A methionine on a helix, with an arginine beside it and two tyrosines farther along, marked the site on this target, the chromosomal replication initiator DnaA C-terminal domain-containing protein from Bacteroides. The binder was a helical minibinder of 68 residues.

Target sequence: MNKIIKTVCSHFYMTEGKLKRKTRKREVVLPRQIVMYLAVKHTKLSTDEIGGSLGKSRMTALYSFYKIRDLMKIDKQLEEQVKDMEEELYGR

Starting design: GMSRLEREFERIYRLMVEYGSREWAEQFERLWRSESSDASAERLLREGQAVVRALERLQRNGEPFAAD

Here is the predicted structure of the unmutated complex.
């Protein structure tokens, strides 16, 4: 989790504290969803652990995974950003 | 015959398909089928319901998802 959070925060120019705030602002919600997407896709952590790292439920972690996957199909800029972060983290 | 928990599960599952996605709802069903106690099953249902309620509000208002 820590490497994923740091990488996403770096790409979105925000602190980990801002990423973890209870807020509905689009600028924070989207990076949080990307963190959960990367964690569900690339780690063996349970969805309880993934959601819990950001103060969210396992259902929020699962929803975020499917939401980002589907958004990447129609938003090419988002897809490129996520793939860049995956390459940085995992060389993919 | 269905129990209260089974009726709640089916209601939340349908709402997850409507306001979320089929794939998310199917994963929720897998988790529900794997719960070993009524207490953990109830907790799972509360978590699913909270996200569905947030999605219902977002669909009405067009706001980003931020259920906490």

All structures and binding effects here were computed, and confirming them would take experiments. Each design was made from, and compared with, the best one so far, called the reference.

The first design changed binder serine 21 to methionine, in a loop where the serine only grazed target Tyr66. Under this change, predicted affinity fell sharply. No reliable binding pose emerged, so contacts could not explain the loss.

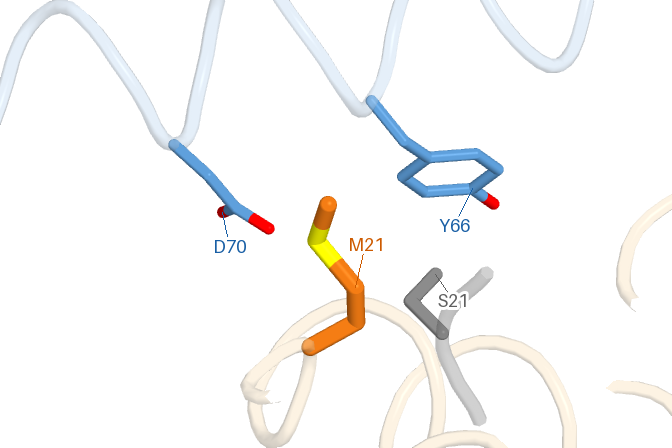
Serine 21 to methionine near target Tyr66 and Asp70, with the old side chain gray, the new one orange and target residues blue. Throughout, dashed lines are the polar contacts of just the one model drawn; the text goes by what most predictions agree on, which may be fewer bonds.

In binder helix 3, glycine 48 to tyrosine replaced a residue in faint contact with target Met59. This amounted to a severe downgrade in modelled binding. The complex could not be placed with confidence, perhaps because the ring needed room that glycine had left for the methionine.

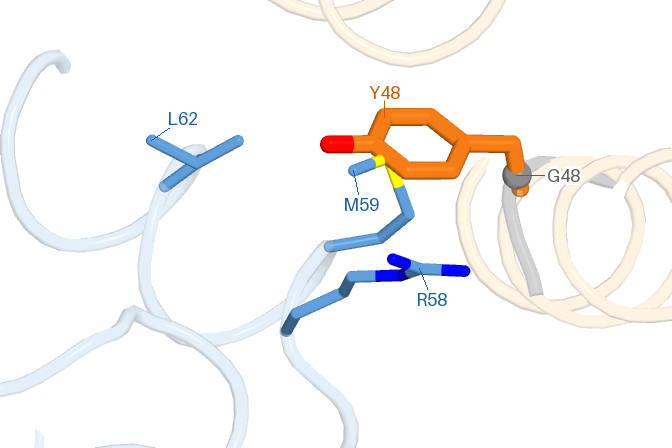
Glycine 48 to tyrosine, laid onto the reference pose near target Arg58, Met59 and Leu62.

Phenylalanine 28 to leucine, in binder helix 2, came with alanine 67 to isoleucine in the tail loop. The phenylalanine had rested on target Met59, and the alanine had brushed Thr60. As a result of the pair, much predicted affinity was lost. No dependable pose remained, and neither change could be blamed alone.

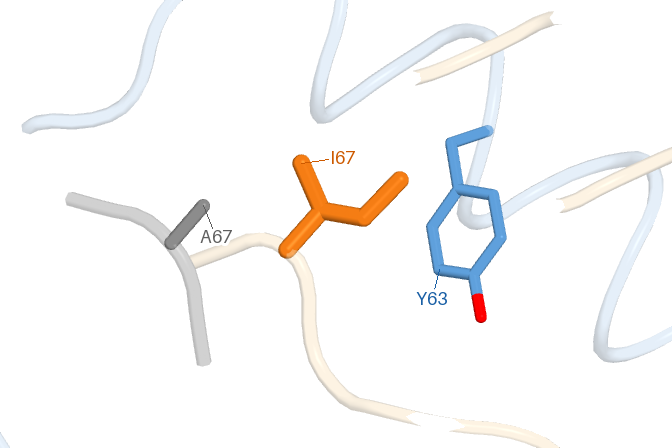
Alanine 67 to isoleucine, shown with target Tyr63.

Leucine 44 to tyrosine altered a helix 3 residue that lightly touched target Arg58 and Met59. The model indicated a much weaker interface. The pose was uncertain, although a rigid ring may have been hard to accommodate there.

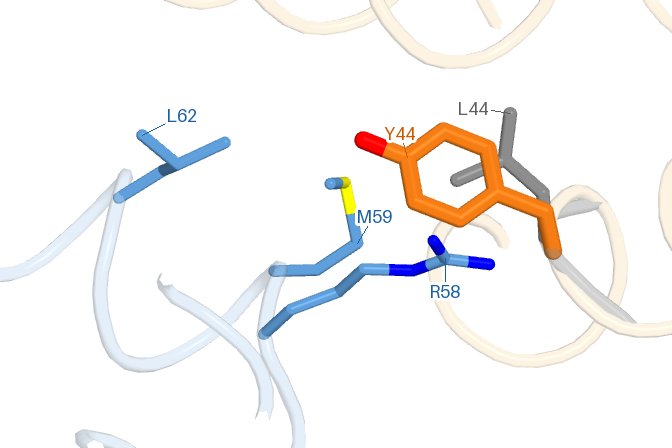
Leucine 44 to tyrosine, laid onto the reference pose near target Arg58, Met59 and Leu62.

Tryptophan 24 to tyrosine was combined with leucine 44 to glutamate. The tryptophan, in helix 2, had leaned on target Leu62 and Tyr63, while the leucine had skimmed Arg58 and Met59. Once both were made, the computed interaction was badly undermined. With no trustworthy pose, the cause stayed open, and the starting design remained the reference.

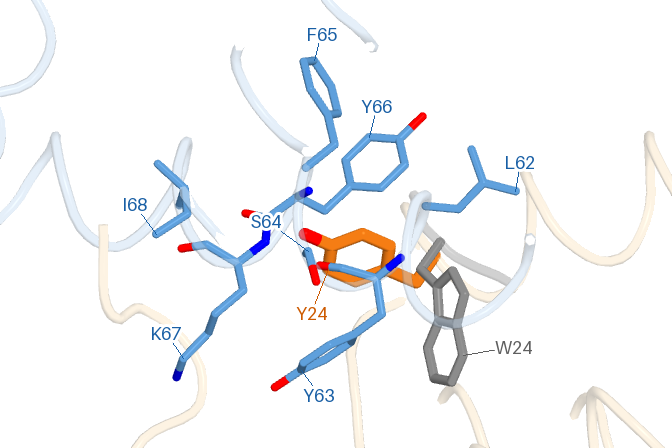
Tryptophan 24 to tyrosine, laid onto the reference pose near target Leu62, Tyr63 and Tyr66.

Tryptophan 24 to leucine replaced the same ring on target Leu62 and Tyr63, alongside leucine 58 to alanine at a helix 3 position with no lasting target contact. Under these changes, predicted affinity rose greatly, and this design became the reference. Binder Leu24 nestled among target Met59, Leu62, Tyr63 and Tyr66, while binder Met16 and Leu31 gained packing on target Met59 and Arg58, respectively. The compact leucine probably let the helices sit closer. Binder Ala58 still made no steady contact, but an indirect contribution could not be excluded.

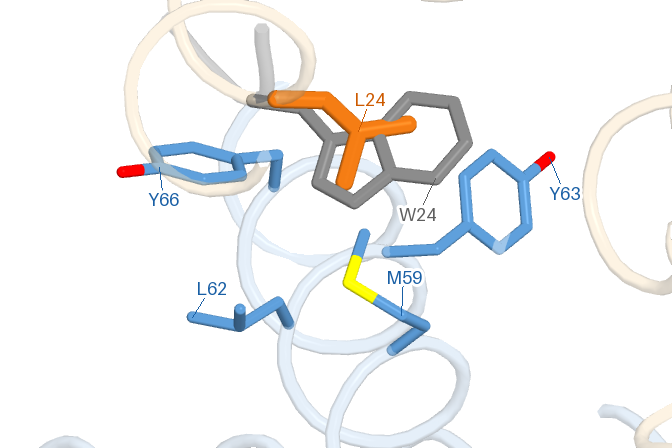
Tryptophan 24 to leucine among target Met59, Leu62, Tyr63 and Tyr66.

The binder's tail next received phenylalanine 65 to tyrosine and alanine 67 to valine. The phenylalanine had lain against target Tyr63, and the alanine had just reached Lys56 and Thr60. The pair was best thought of as neutral for predicted binding and was not kept. Binder Tyr65 lay on target Arg26 and Leu71, and binder Val67 made a backbone hydrogen bond to target Gln33. The tail apparently traded one position for a comparable one.

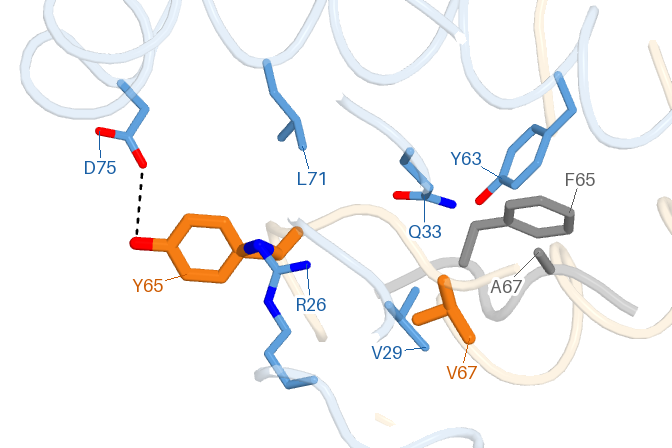
Phenylalanine 65 to tyrosine and alanine 67 to valine near target Arg26, Gln33, Tyr63 and Leu71, with the old binder laid onto the new pose.

Phenylalanine 65 to methionine and alanine 67 to tyrosine started from those same contacts. As a result of the two, computed affinity dropped steeply. No credible pose showed whether losing one ring or adding the other mattered more.

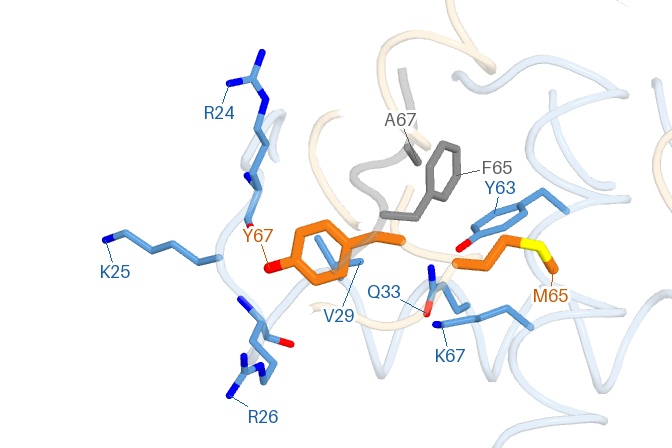
Phenylalanine 65 to methionine and alanine 67 to tyrosine, laid onto the reference pose near target Arg24, Arg26 and Tyr63.

Leucine 44 to tyrosine was tried on this reference too, where the leucine now packed against target Met59. The model said it greatly weakened the interface. The pose was again unresolved, and failure in both backgrounds suggested that the position suited an aliphatic side chain better than a large ring.

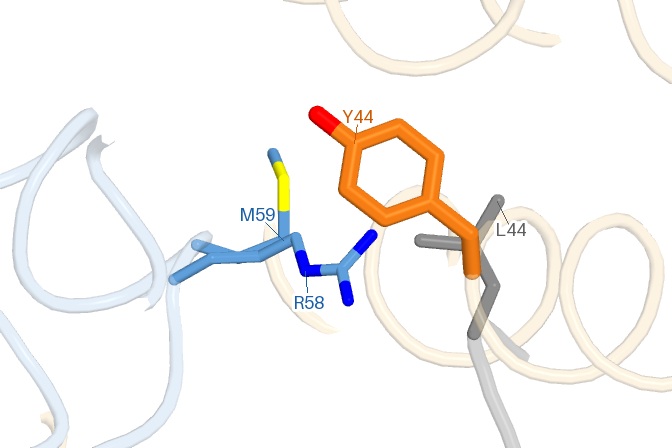
Leucine 44 to tyrosine beside target Arg58 and Met59.

Glutamate 63 to aspartate, at a binder loop position with no regular target partner, accompanied phenylalanine 65 to tyrosine, at the ring on target Tyr63. Once these were made, the predicted interaction was severely undermined. The binder found no convincing placement. Since the tyrosine had been tolerated alongside binder Val67, the shorter acid or this particular combination may have been responsible.

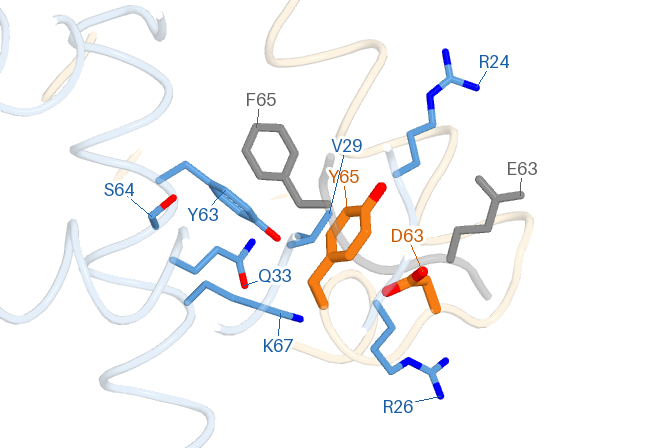
Phenylalanine 65 to tyrosine and glutamate 63 to aspartate, laid onto the reference pose near target Arg26, Tyr63 and Lys67.

Glutamate 47 to tryptophan replaced a helix 3 residue that lay against target Ser57 and Met59 and formed a salt bridge with Arg58. Under this change, expected affinity went far down. No firm pose was obtained, and both the lost charge pair and the added bulk were plausible causes.

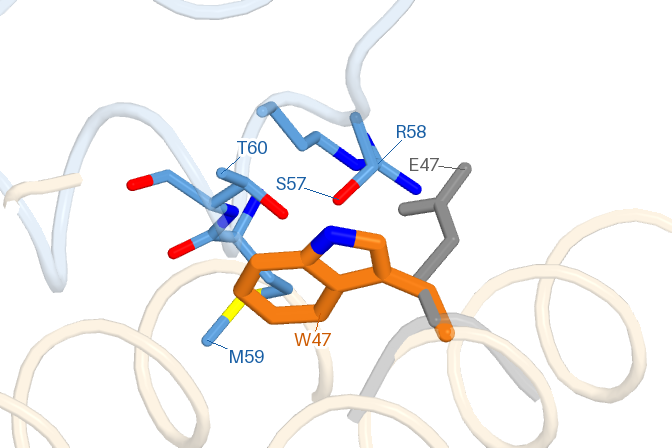
Glutamate 47 to tryptophan, laid onto the reference pose near target Ser57, Arg58 and Met59.

Serine 21 to methionine came up again, with the serine still only grazing target Tyr66. This time it counted as an upgrade to predicted binding and was carried into the reference. Binder Met21 settled on target Tyr63, although binder Met16 and Leu31 lost their packing on target Met59 and Arg58. The same change had fared very badly in the starting design, so the methionine may have needed the space opened when leucine replaced binder Trp24.

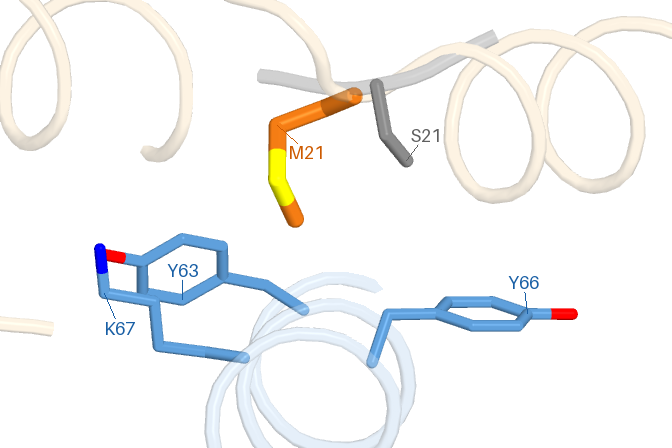
Serine 21 to methionine with target Tyr63, Tyr66 and Lys67.

Glutamate 23 to valine changed a helix 2 residue that rested on target Tyr66 and paired with Arg69. As a result, a large share of modelled affinity was lost. The pose became unreliable, possibly because valine could not form the salt bridge and, being beta-branched, suited a helix less well.

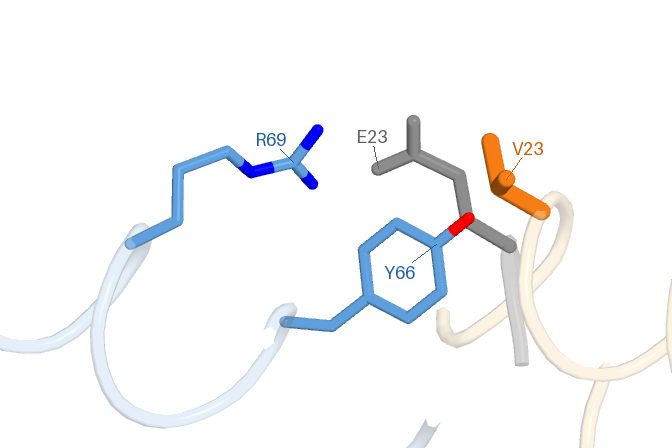
Glutamate 23 to valine beside target Tyr66 and Arg69.

Leucine 55 to glutamate, in helix 3, was paired with alanine 66 to glycine in the tail. The leucine had packed against target Tyr63, and the alanine had brushed Val29 and Gln33. The model indicated a stronger interface, and both changes entered the reference. Binder Glu55 kept the packing on target Tyr63, hydrogen-bonded to it and formed a salt bridge with target Lys67. Binder Gly66 only skimmed target Val29, Gln33 and Tyr63. The new polar contacts offered a likely explanation, though neither change was tested alone.

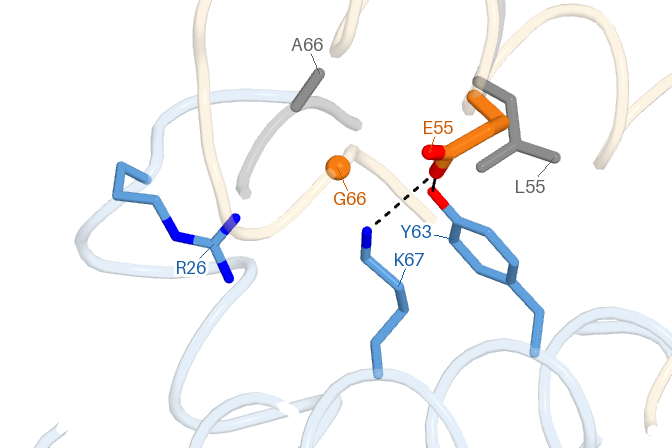
Leucine 55 to glutamate and alanine 66 to glycine with target Arg26, Tyr63 and Lys67.

Alanine 41 to lysine, at a helix 3 position without steady target contact, came with alanine 67 to valine, where the alanine now sat on target Arg24. Once these were made, the computed interaction was roughly preserved, and the reference stood. Binder Lys41 found no consistent partner, and Val67 lightly touched target Arg24 and Val29, suggesting that little depended on either position.

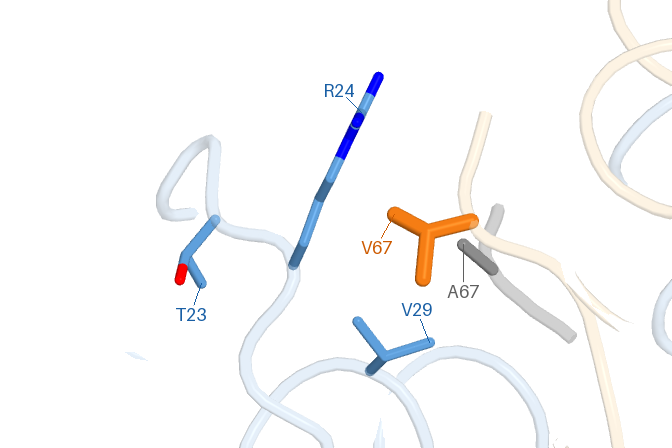
Alanine 67 to valine near target Thr23, Arg24 and Val29.

Helix 2 then received leucine 24 to tryptophan and leucine 31 to glutamine. The former leucine had contacted target Met59, Leu62, Tyr63 and Tyr66, and the latter was back against Arg58. Under the pair, predicted affinity fell heavily. No secure pose remained. The result fitted a preference for leucine at binder position 24, although the polar glutamine could also have contributed.

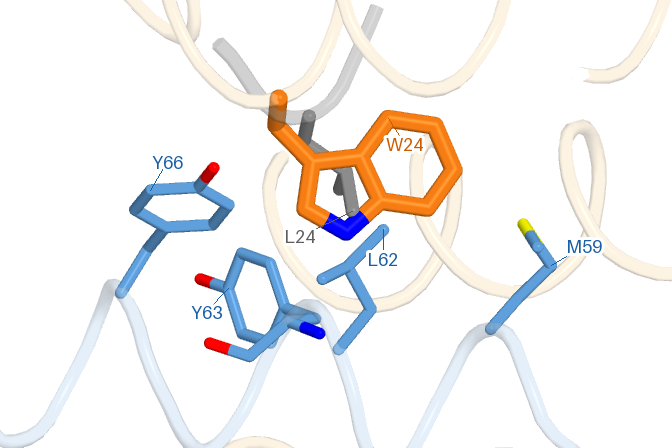
Leucine 24 to tryptophan among target Met59, Leu62, Tyr63 and Tyr66.

Glycine 66 to alanine and alanine 67 to glycine swapped neighbors in the tail. The glycine had grazed target Val29, Gln33 and Tyr63, and the alanine had rested on Arg24. The swap read as neutral for modelled binding and was not adopted. Binder Ala66 kept the same faint contacts, while Gly67 just reached target Arg24 and Val29. This hinted that the earlier gain had not required glycine at binder position 66.

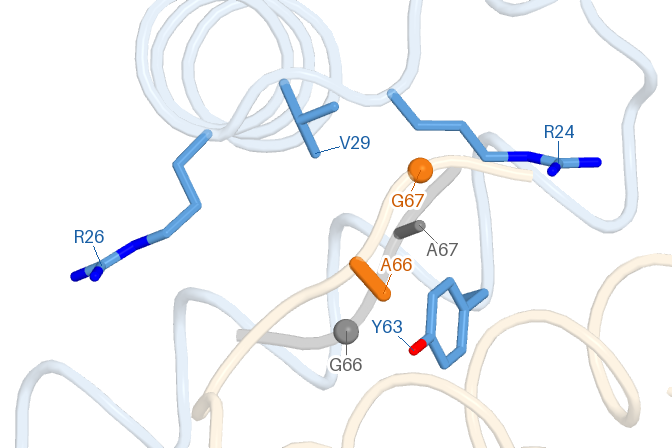
Glycine 66 to alanine and alanine 67 to glycine near target Arg24, Arg26, Val29 and Tyr63.

Glutamate 23 to isoleucine was combined with glycine 48 to threonine. The glutamate had packed against target Tyr66 and bridged to Arg69, and the glycine had scarcely met Met59. As a result of these changes, predicted affinity was lost, and the reference stayed. Binder Ile23 held on to target Tyr66 without the salt bridge, Thr48 pressed on target Met59, and binder Arg43 gained a salt bridge with target Asp48. However, binder Gln27 and Phe28 came away from target Leu62 and Met59. Those losses probably outweighed the new contacts, though the two changes could not be separated.

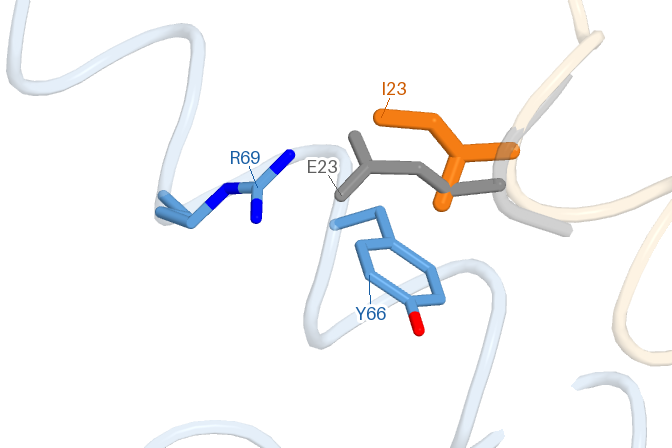
Glutamate 23 to isoleucine beside target Tyr66 and Arg69.

The best design overall carried serine 21 to methionine, tryptophan 24 to leucine, leucine 55 to glutamate, leucine 58 to alanine and alanine 66 to glycine. It ranked far above the start in predicted binding, and its interface was modelled with confidence.

Final design: GMSRLEREFERIYRLMVEYGMRELAEQFERLWRSESSDASAERLLREGQAVVRAEERAQRNGEPFGAD

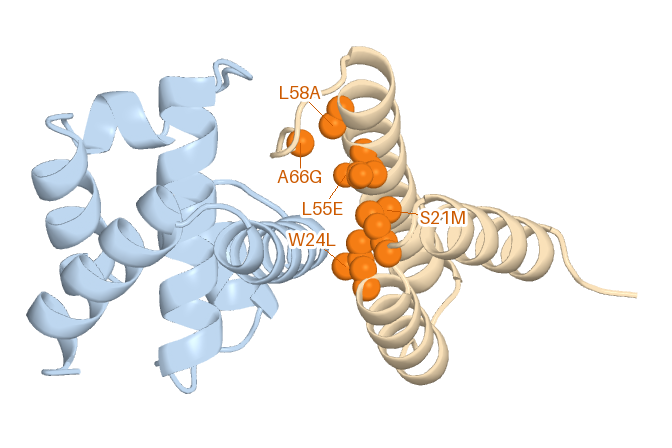
The whole final complex, with the target pale blue, the binder pale orange and side chains that differ from the start as orange spheres.

The predictions favored a binder that covered target Met59, Leu62, Tyr63 and Tyr66 with closely fitting, mostly hydrophobic side chains. Binder Leu24 was central, with Phe28, Leu44 and Val51 around target Met59 and Gln27 along target Leu62 and Tyr66. A flexible methionine at binder position 21 helped only once Leu24 and Ala58 were present. At the rim, the favored design met the target's positive charges with acids: binder Glu23 with target Arg69, Glu35 and Glu47 with target Arg58, and Glu55 with target Lys67 as well as Tyr63.

The predictions argued against large aromatic residues at binder positions 44, 47 and 48, and probably at 24, and against branched hydrophobic replacements for Glu23. The binder's tail, whose Phe65 ended up against target Arg26, Leu30 and Leu71, accepted small residues at positions 66 and 67. It still called for care, since two of the paired changes involving position 65 sharply lowered predicted binding.